# Fitting an antibody to a Massilia head-tail adaptor protein

How do you hold a surface where arginines sit among small hydrophobic patches and exposed backbone? This site on the Massilia head-tail adaptor protein asks an antibody Fv to reconcile charge, packing and hydrogen bonding.

Target: MMNDRITLQRREAGEDRIGQPTQTWVDLAAVWAHVKFQTGAEAIRANAETSVVKASIRIRARQDVDAGMRAKFKTWLFEIKAPPLPDDRDPRFMFLVCEAVK

Starting antibody: VH: EVQLVESGGGLVQPGGSLRLSCAASGFTVSDYYINWVRQAPGKGLEWVGFILAEKNRYTTEYSTSVKGRFTISRDNSKNTLYLQMNSLRAEDTAVYYCARAISVFVAGFWGQGTLVTVSS VL: DIQMTQSPSSLSASVGDRVTITCRASSSRVETHWYQQKPGKAPKLLIYDVSSLESGVPSRFSGSGSGTDYTLTISSLQPEDFATYYCQQDGYDYSTFGQGTKLEIK

Predicted structure:
């Protein structure tokens, strides 16, 4: 069930007042999603760093989202760590593999 | 430059068959989601079906109005999609568009369309 | 099928006017998209996912809405905005378009 609202963000190149390159985050879209945080048990079984909050975010399949983009959810800001993975059981959806940024 | 060009439209009898082509240039068709959308003369838009990318195992879906009669297929060597239309009916008369999607149903780039007329 | 009810069905306005077209969806968990179509041409995507502006679309176009009620707004109508506008509801299994709104310039 997709009951969560997230905002997808991408980087956009620009220049500051003196012409130096900058990068800013711009909103791509706000979409319905299912946000699933990695549990402590899952982290231990994977022998993963437990200080990093990880999540899997399921959204409708789309082709303008890739690794290095971000997803905002409530107070969390997630970095998308890998190319999105199609949902094998329903390829109209895909998973974003995410880690929280602080 | 991204382009989609539909072809193969024409006059066909009820109960007949017709195959439309959607030739893509400027991108690899197997990497993108493609929708077929039609518009009866003087009427609004109607979604017909989609084919997803290779990563999505080329999954297809169809509207209830055409399911079982229409089939989307591909020829990757020609960078072309096809819409095979069987058991055609008068209500299938429309301009047929192929469109590259941003999201499964959201059509960001459209071809020019090809007219299919189903009449005796 | 899911129904999209567009209003008005047609509208006349002057250059410089603010124009609002509305769309009511039969379901509250949808993404709504907006297209422009000029006579003899293919539709052009304007707004996707309720409020996201497609690249190359002038900023005078905006979308909003929640639940079942969605709007397309043109903040200052230009002569080139004379067209028919369609909303589209994006559901799980299929997609449905509204019946269209023809915008005529006085």
């Amino acid at each position: 069930m997709m009951n969560d609202r997230i905002t997808l963000q991408r980087r956009e190149a620009g220049e500051d007042r003196i012409g130096q390159p900058t990068q800013t985050w711009v909103d791509l879209a706000a979409v319905w999603a299912h946000v699933k945080f990695q549990t402590g048990a899952e982290a231990i079984r994977a022998n993963a760093e437990t200080s990093v909050v990880k999540a899997s975010i399921r959204i409708r399949a789309r082709q303008d989202v890739d690794a290095g983009m971000r997803a905002k959810f409530k107070t969390w800001l997630f970095e998308i760590k890998a190319p999105p993975l199609p949902d094998d059981r329903d390829p109209r959806f895909m998973f974003l593999v995410c880690e929280a940024v602080k | 430059e991204v382009q989609l060009v539909e072809s193969g439209g024409g006059l066909v009898q009820p109960g007949g068959s017709l195959r439309l082509s959607c030739a893509a240039s400027g991108f690899t068709v197997s990497d993108y989601y493609i929708n077929w959308v039609r518009q009866a003369p003087g009427k609004g838009l109607e979604w017909v079906g989609f084919i997803l990318a290779e990563k999505n195992r080329y999954t297809t879906e169809y509207s209830t109005s055409v399911k079982g009669r229409f089939t989307i297929s591909r020829d990757n060597s020609k960078n072309t999609l096809y819409l095979q239309m069987n058991s055609l009916r008068a209500e299938d008369t429309a301009v047929y568009y192929c469109a590259r999607a941003i999201s499964v149903f959201v059509a960001g780039f459209w071809g020019q369309g090809t007219l299919v007329t189903v009449s005796s | 099928d899911i129904q999209m009810t567009q209003s008005p069905s047609s509208l006349s306005a002057s250059v410089g006017d603010r124009v609002t077209i509305t769309c009511r969806a039969s379901s509250s968990r949808v993404e709504t998209h907006w297209y422009q179509q000029k006579p003899g041409k293919a539709p052009k995507l304007l707004i996707y996912d309720v409020s996201s502006l497609e690249s190359g679309v002038p900023s005078r176009f905006s979308g909003s809405g929640s639940g079942t009620d969605y709007t397309l707004t043109i903040s200052s109508l230009q002569p080139e905005d004379f067209a028919t506008y369609y909303c589209q509801q994006d559901g799980y299994d299929y997609s449905t378009f509204g019946q269209g709104t023809k915008l005529e310039i006085k």

Every structure and binding effect here is computed, not measured. Antibody residues are marked HC (heavy chain) or LC (light chain) and numbered sequentially along each chain; unmarked residues are the target's. Each design is compared with the current lead, initially the starting antibody.

## HC Y33→F / HC N56→L / LC R29→K

HC Y33 lies against A61, R62 and Q63. HC N56 hydrogen-bonds to P91's backbone, and LC R29 contacts N3 and W32. Is this trio neutral for binding?

Prediction: No, it's detrimental. The phenylalanine leaves R62, the leucine trades its hydrogen bond for packing against P86, and the lysine keeps both partners. This comparison cannot apportion blame.

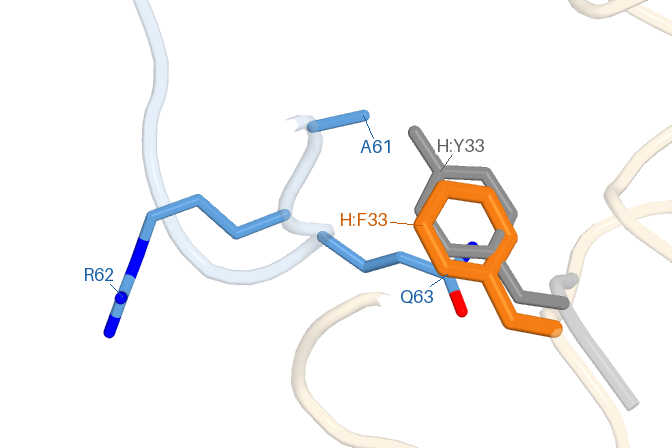
HC Y33→F beside A61, R62 and Q63, with the old side chain gray, the new orange and the target blue. These views use one predicted model apiece and draw its polar contacts as dashes; the description keeps to bonds found in a majority of the models.

## LC Y48→E

Framework residue LC Y48 grazes L28, A29, R62 and D64. Would glutamate hurt the grip?

Prediction: Yes, it would weaken binding. It forms a salt bridge with R62 but sits near D64, whose repulsion may outweigh the gain.

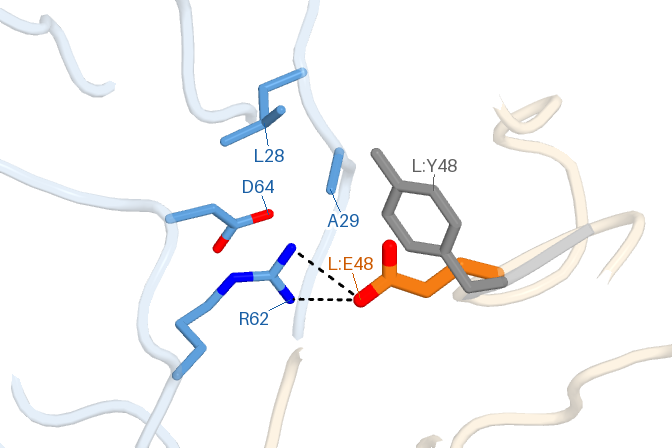
LC Y48→E beside L28, A29, R62 and D64.

## HC L52→Q / HC S103→T / LC V30→G

HC L52 touches P91, HC S103 touches R62, and LC V30 skims W32 and R60. Do these edits improve binding?

Prediction: No, it binds far worse. No reliable placement emerges, so contacts cannot explain why.

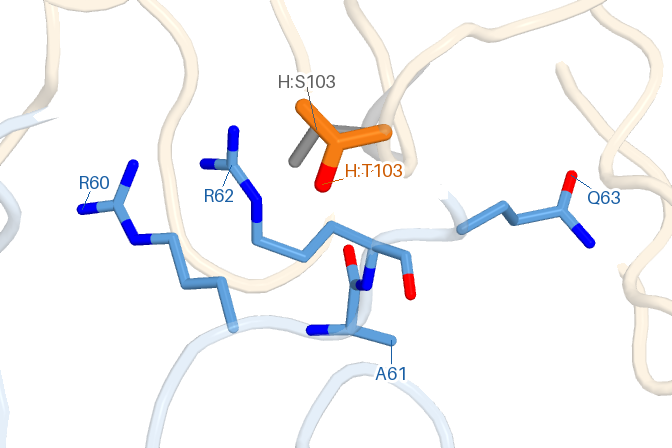
HC S103→T, overlaid on the lead's pose, with R60, A61, R62 and Q63.

## HC Y33→D / HC N56→L / HC I102→L

HC Y33 covers A61 through Q63, HC N56 bonds to P91, and HC I102 pairs backbones with Q63. How would you rate this combination?

Prediction: Very harmful, most likely. The antibody's position becomes uncertain. Losing the aromatic ring may contribute.

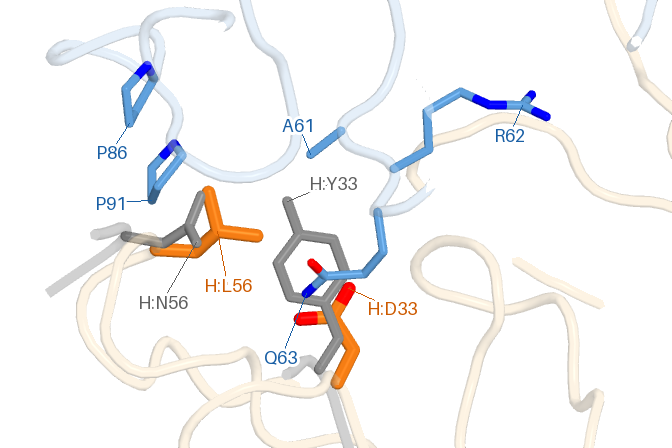
HC Y33→D / HC N56→L with A61, R62, Q63, P86 and P91.

## HC Y33→F

This edit removes only the hydroxyl from the CDR-H1 ring lying against A61, R62 and Q63. Is that neutral?

Prediction: No, it's beneficial, and this becomes the current lead. Packing against A61 and Q63 survives, as does the backbone's bond to Q63, though R62 contact fades. The ring apparently suffices, which points to the other edits, singly or together, as the first design's problem.

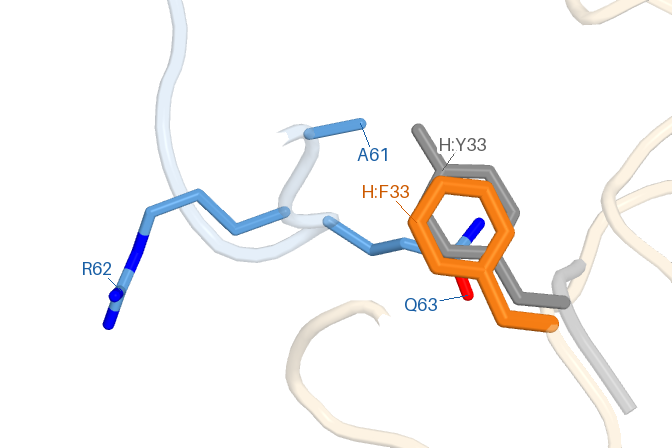
HC Y33→F beside A61, R62 and Q63.

## HC L52→M / HC A101→K / LC Y92→I

In this lead, HC L52 meets R92, HC A101 brushes Q63, and LC Y92 rests on M2 and F93. Would this variant loosen the hold?

Prediction: Yes, binding would weaken. Methionine and lysine keep their predecessors' contacts, but isoleucine loses M2. Despite new LC contacts with R60, CDR-H3 loses its backbone bonds to A61 and Q63, a plausible cost.

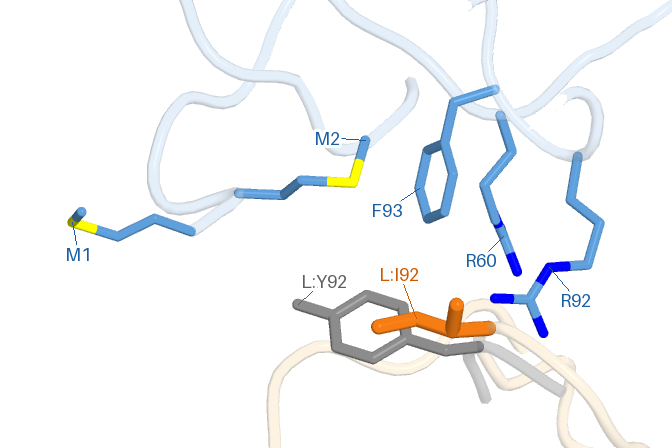
LC Y92→I near M2, R60, R92 and F93.

## HC E54→K / HC F105→Y / LC S52→V

HC E54 has no lasting partner, HC F105 grazes R60, and LC S52 hydrogen-bonds to L28's backbone. Does this set bind better?

Prediction: Yes, binding goes up, and all three edits join the current lead. The valine packs against A29, and LC R29 gains a bond to M2's backbone. Neither new HC residue steadily touches the target, so the valine is a tempting but unproven explanation.

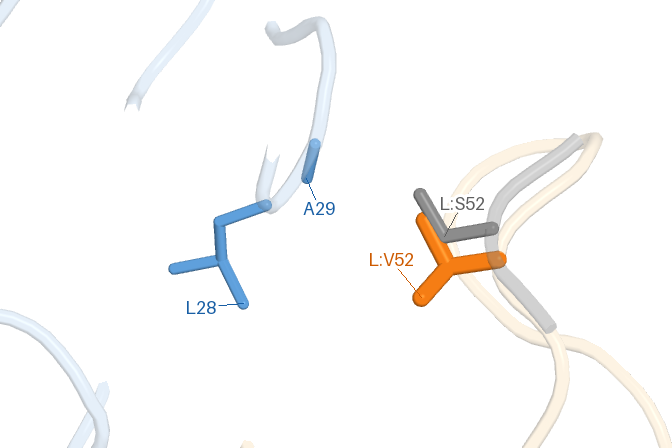
LC S52→V beside L28 and A29.

## HC F50→I / HC T59→L / LC D49→L

HC F50 leans on R92 and HC T59 on P91, while LC D49 touches A29 and pairs with R62's charge. How do these edits rate?

Prediction: Severely harmful, most likely. HC I50 disengages, HC L59 shifts to R92, and LC L49 keeps only A29. The missing salt bridge may matter, as may HC V104's lost backbone bond to A61.

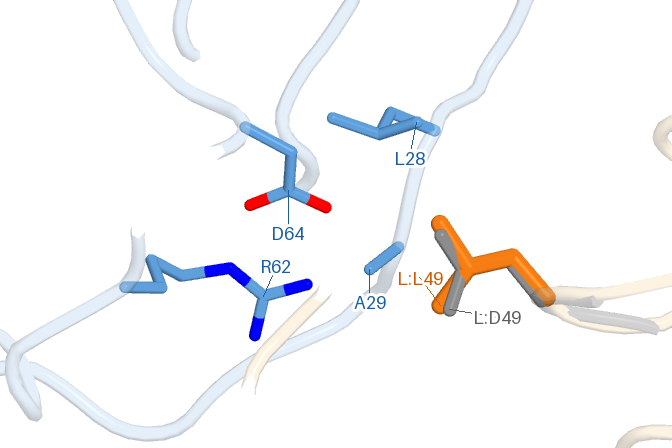
LC D49→L with L28, A29, R62 and D64, the earlier antibody overlaid on the new pose.

## HC F50→Y / HC T59→S / LC V52→G

These positions pack against R92, P91 and A29, respectively. Is the change neutral for binding?

Prediction: No, it's detrimental. Both HC contacts persist, but the glycine merely brushes L28, and LC R29 loses its bond to M2. Uncovering A29 is one possible cause.

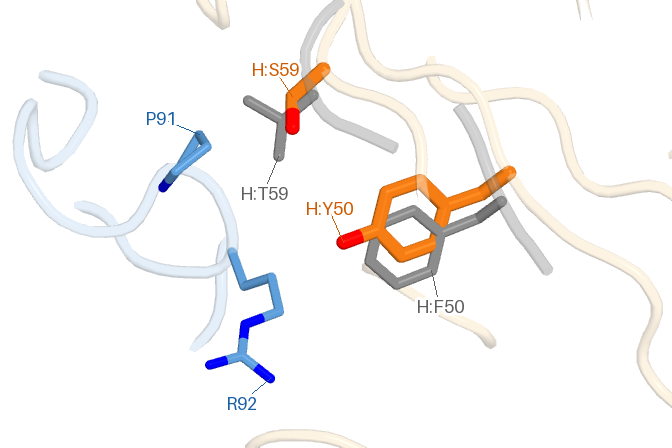
HC F50→Y / HC T59→S beside P91 and R92.

## HC F33→L / HC L52→M / HC I102→A

HC F33 covers A61 and Q63, HC L52 meets P91, and HC I102 pairs backbones with Q63. Would these edits hurt the grip?

Prediction: Yes, greatly. The methionine reaches both P91 and R92, but the leucine and alanine lose steady contact, and HC V104 releases A61. New bonds elsewhere apparently cannot replace the hold on this loop.

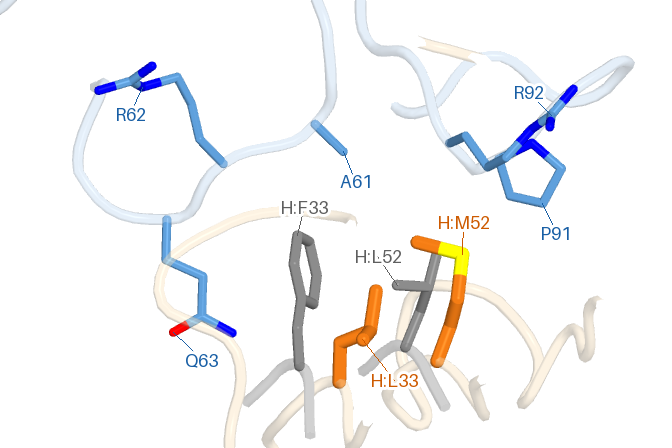
HC F33→L / HC L52→M with A61, R62, Q63, P91 and R92.

## HC F50→Y / HC S103→R / LC Y92→N

The existing residues sit against R92, R62 and F93, respectively. Does replacing them strengthen binding?

Prediction: No, it binds much worse. HC R103 presses against R60 and R62, probably bringing charge repulsion. HC Y50 makes only glancing contact, and LC N92 trades F93 packing for a backbone bond to R92, so the blame may be shared.

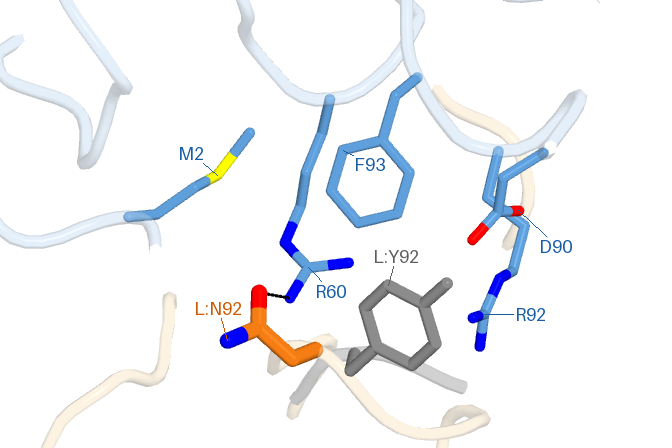
LC Y92→N near M2, R60, R92 and F93.

## HC L52→E / HC S103→W / LC G91→D

HC L52 touches P91, HC S103 touches R62, and LC G91's backbone bonds to R60. What is your rating?

Prediction: Very harmful, most likely. No dependable arrangement emerges. Tryptophan may be too bulky for the serine's place, but that is conjecture.

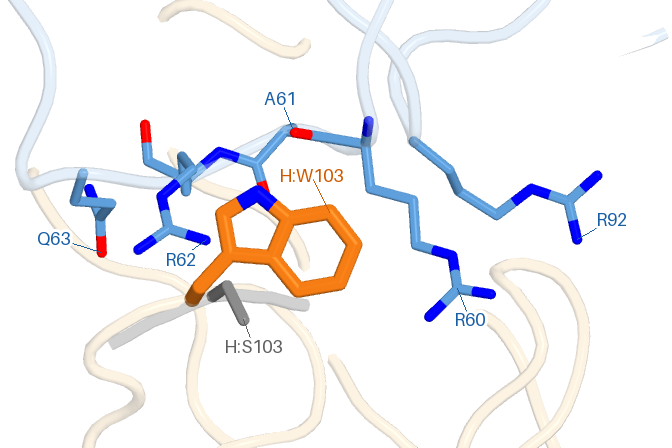
HC S103→W, overlaid on the lead's pose, with R60 through Q63 and R92.

## HC F33→D

Here aspartate replaces the ring covering A61 and Q63. Is that neutral?

Prediction: No, it's detrimental. The aspartate only grazes Q63 and forms no salt bridge with R62, while HC V104 stops packing against A61. This single edit suggests that the position needs packing more than charge.

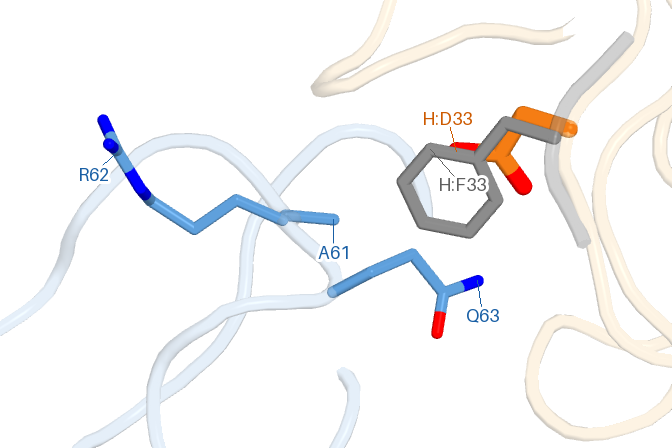
HC F33→D beside A61, R62 and Q63.

## HC D31→A / LC G91→F / LC Y94→G

HC D31 and LC G91 bond through their backbones to Q63 and R60, respectively; LC Y94 has no steady partner. Would this variant weaken the grip?

Prediction: No, it would improve it, making this the current lead. Both bonds survive, presumably because they use the main chain. LC G94 brushes R92, and LC D90 loses its salt bridge with R60. These contacts do not explain the gain.

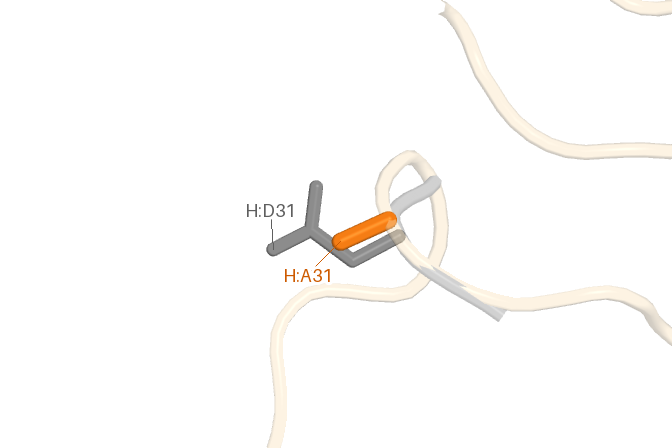
HC D31→A, with no target residue near enough to draw.

## HC F50→V / LC R29→I / LC D49→F

HC F50 meets R92, LC R29 engages N3 and W32, and LC D49 touches A29 while salt-bridging R62. Do these hydrophobic replacements improve binding?

Prediction: No, binding falls sharply. The complex cannot be placed with confidence. Removing two charged partners and a ring may give up too much.

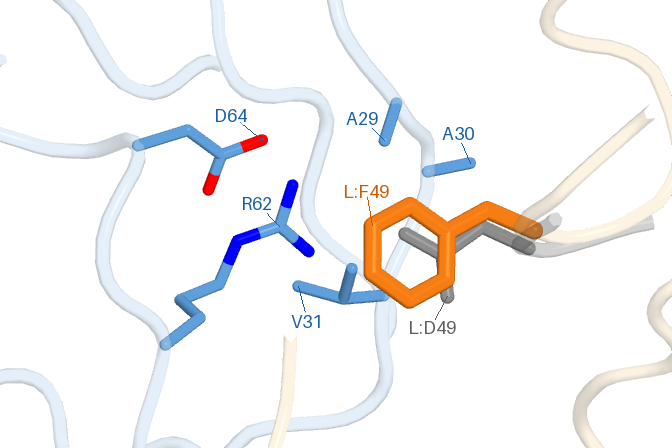
LC D49→F near A29, A30, V31, R62 and D64.

## What does this target want?

The best design carries HC D31→A / HC Y33→F / HC E54→K / HC F105→Y / LC S52→V / LC G91→F / LC Y94→G. It is predicted to bind far better than the start, with a confidently modelled interface.

Final antibody: VH: EVQLVESGGGLVQPGGSLRLSCAASGFTVSAYFINWVRQAPGKGLEWVGFILAKKNRYTTEYSTSVKGRFTISRDNSKNTLYLQMNSLRAEDTAVYYCARAISVYVAGFWGQGTLVTVSS VL: DIQMTQSPSSLSASVGDRVTITCRASSSRVETHWYQQKPGKAPKLLIYDVSVLESGVPSRFSGSGSGTDYTLTISSLQPEDFATYYCQQDFYDGSTFGQGTKLEIK

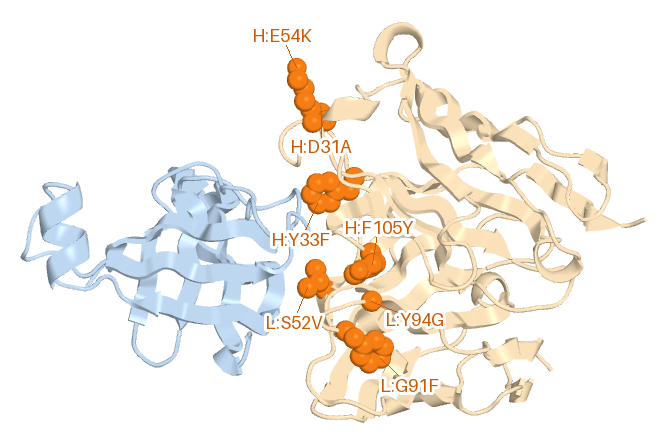
The final complex, with the target pale blue, the antibody pale orange and side chains that differ from the start as orange spheres.

The predictions favor a close hold on R60 through Q63. Phenylalanine at HC 33 has the clearest support, beating both tyrosine and aspartate in single edits. The backbones of HC A31, HC I102, HC V104 and LC F91 hydrogen-bond to the same stretch.

Around it, the evidence comes from contacts and combined edits, so it is less certain. It favors aromatic rings at HC 50 against R92 and at LC 92 against M2 and F93, leucine at HC 52 against P91, valine at LC 52 against A29, and a small serine at HC 103. Every lead also keeps LC D49 opposite R62, LC E31 opposite R5, and LC R29 beside N3 and W32.

The predictions discourage stripping those rings, making LC 49 hydrophobic, adding bulk or positive charge at HC 103, and disturbing CDR-H3's backbone bonds. Nor does an arginine-rich site welcome every acid: aspartate at HC 33 and glutamate at LC 48 each weaken predicted binding.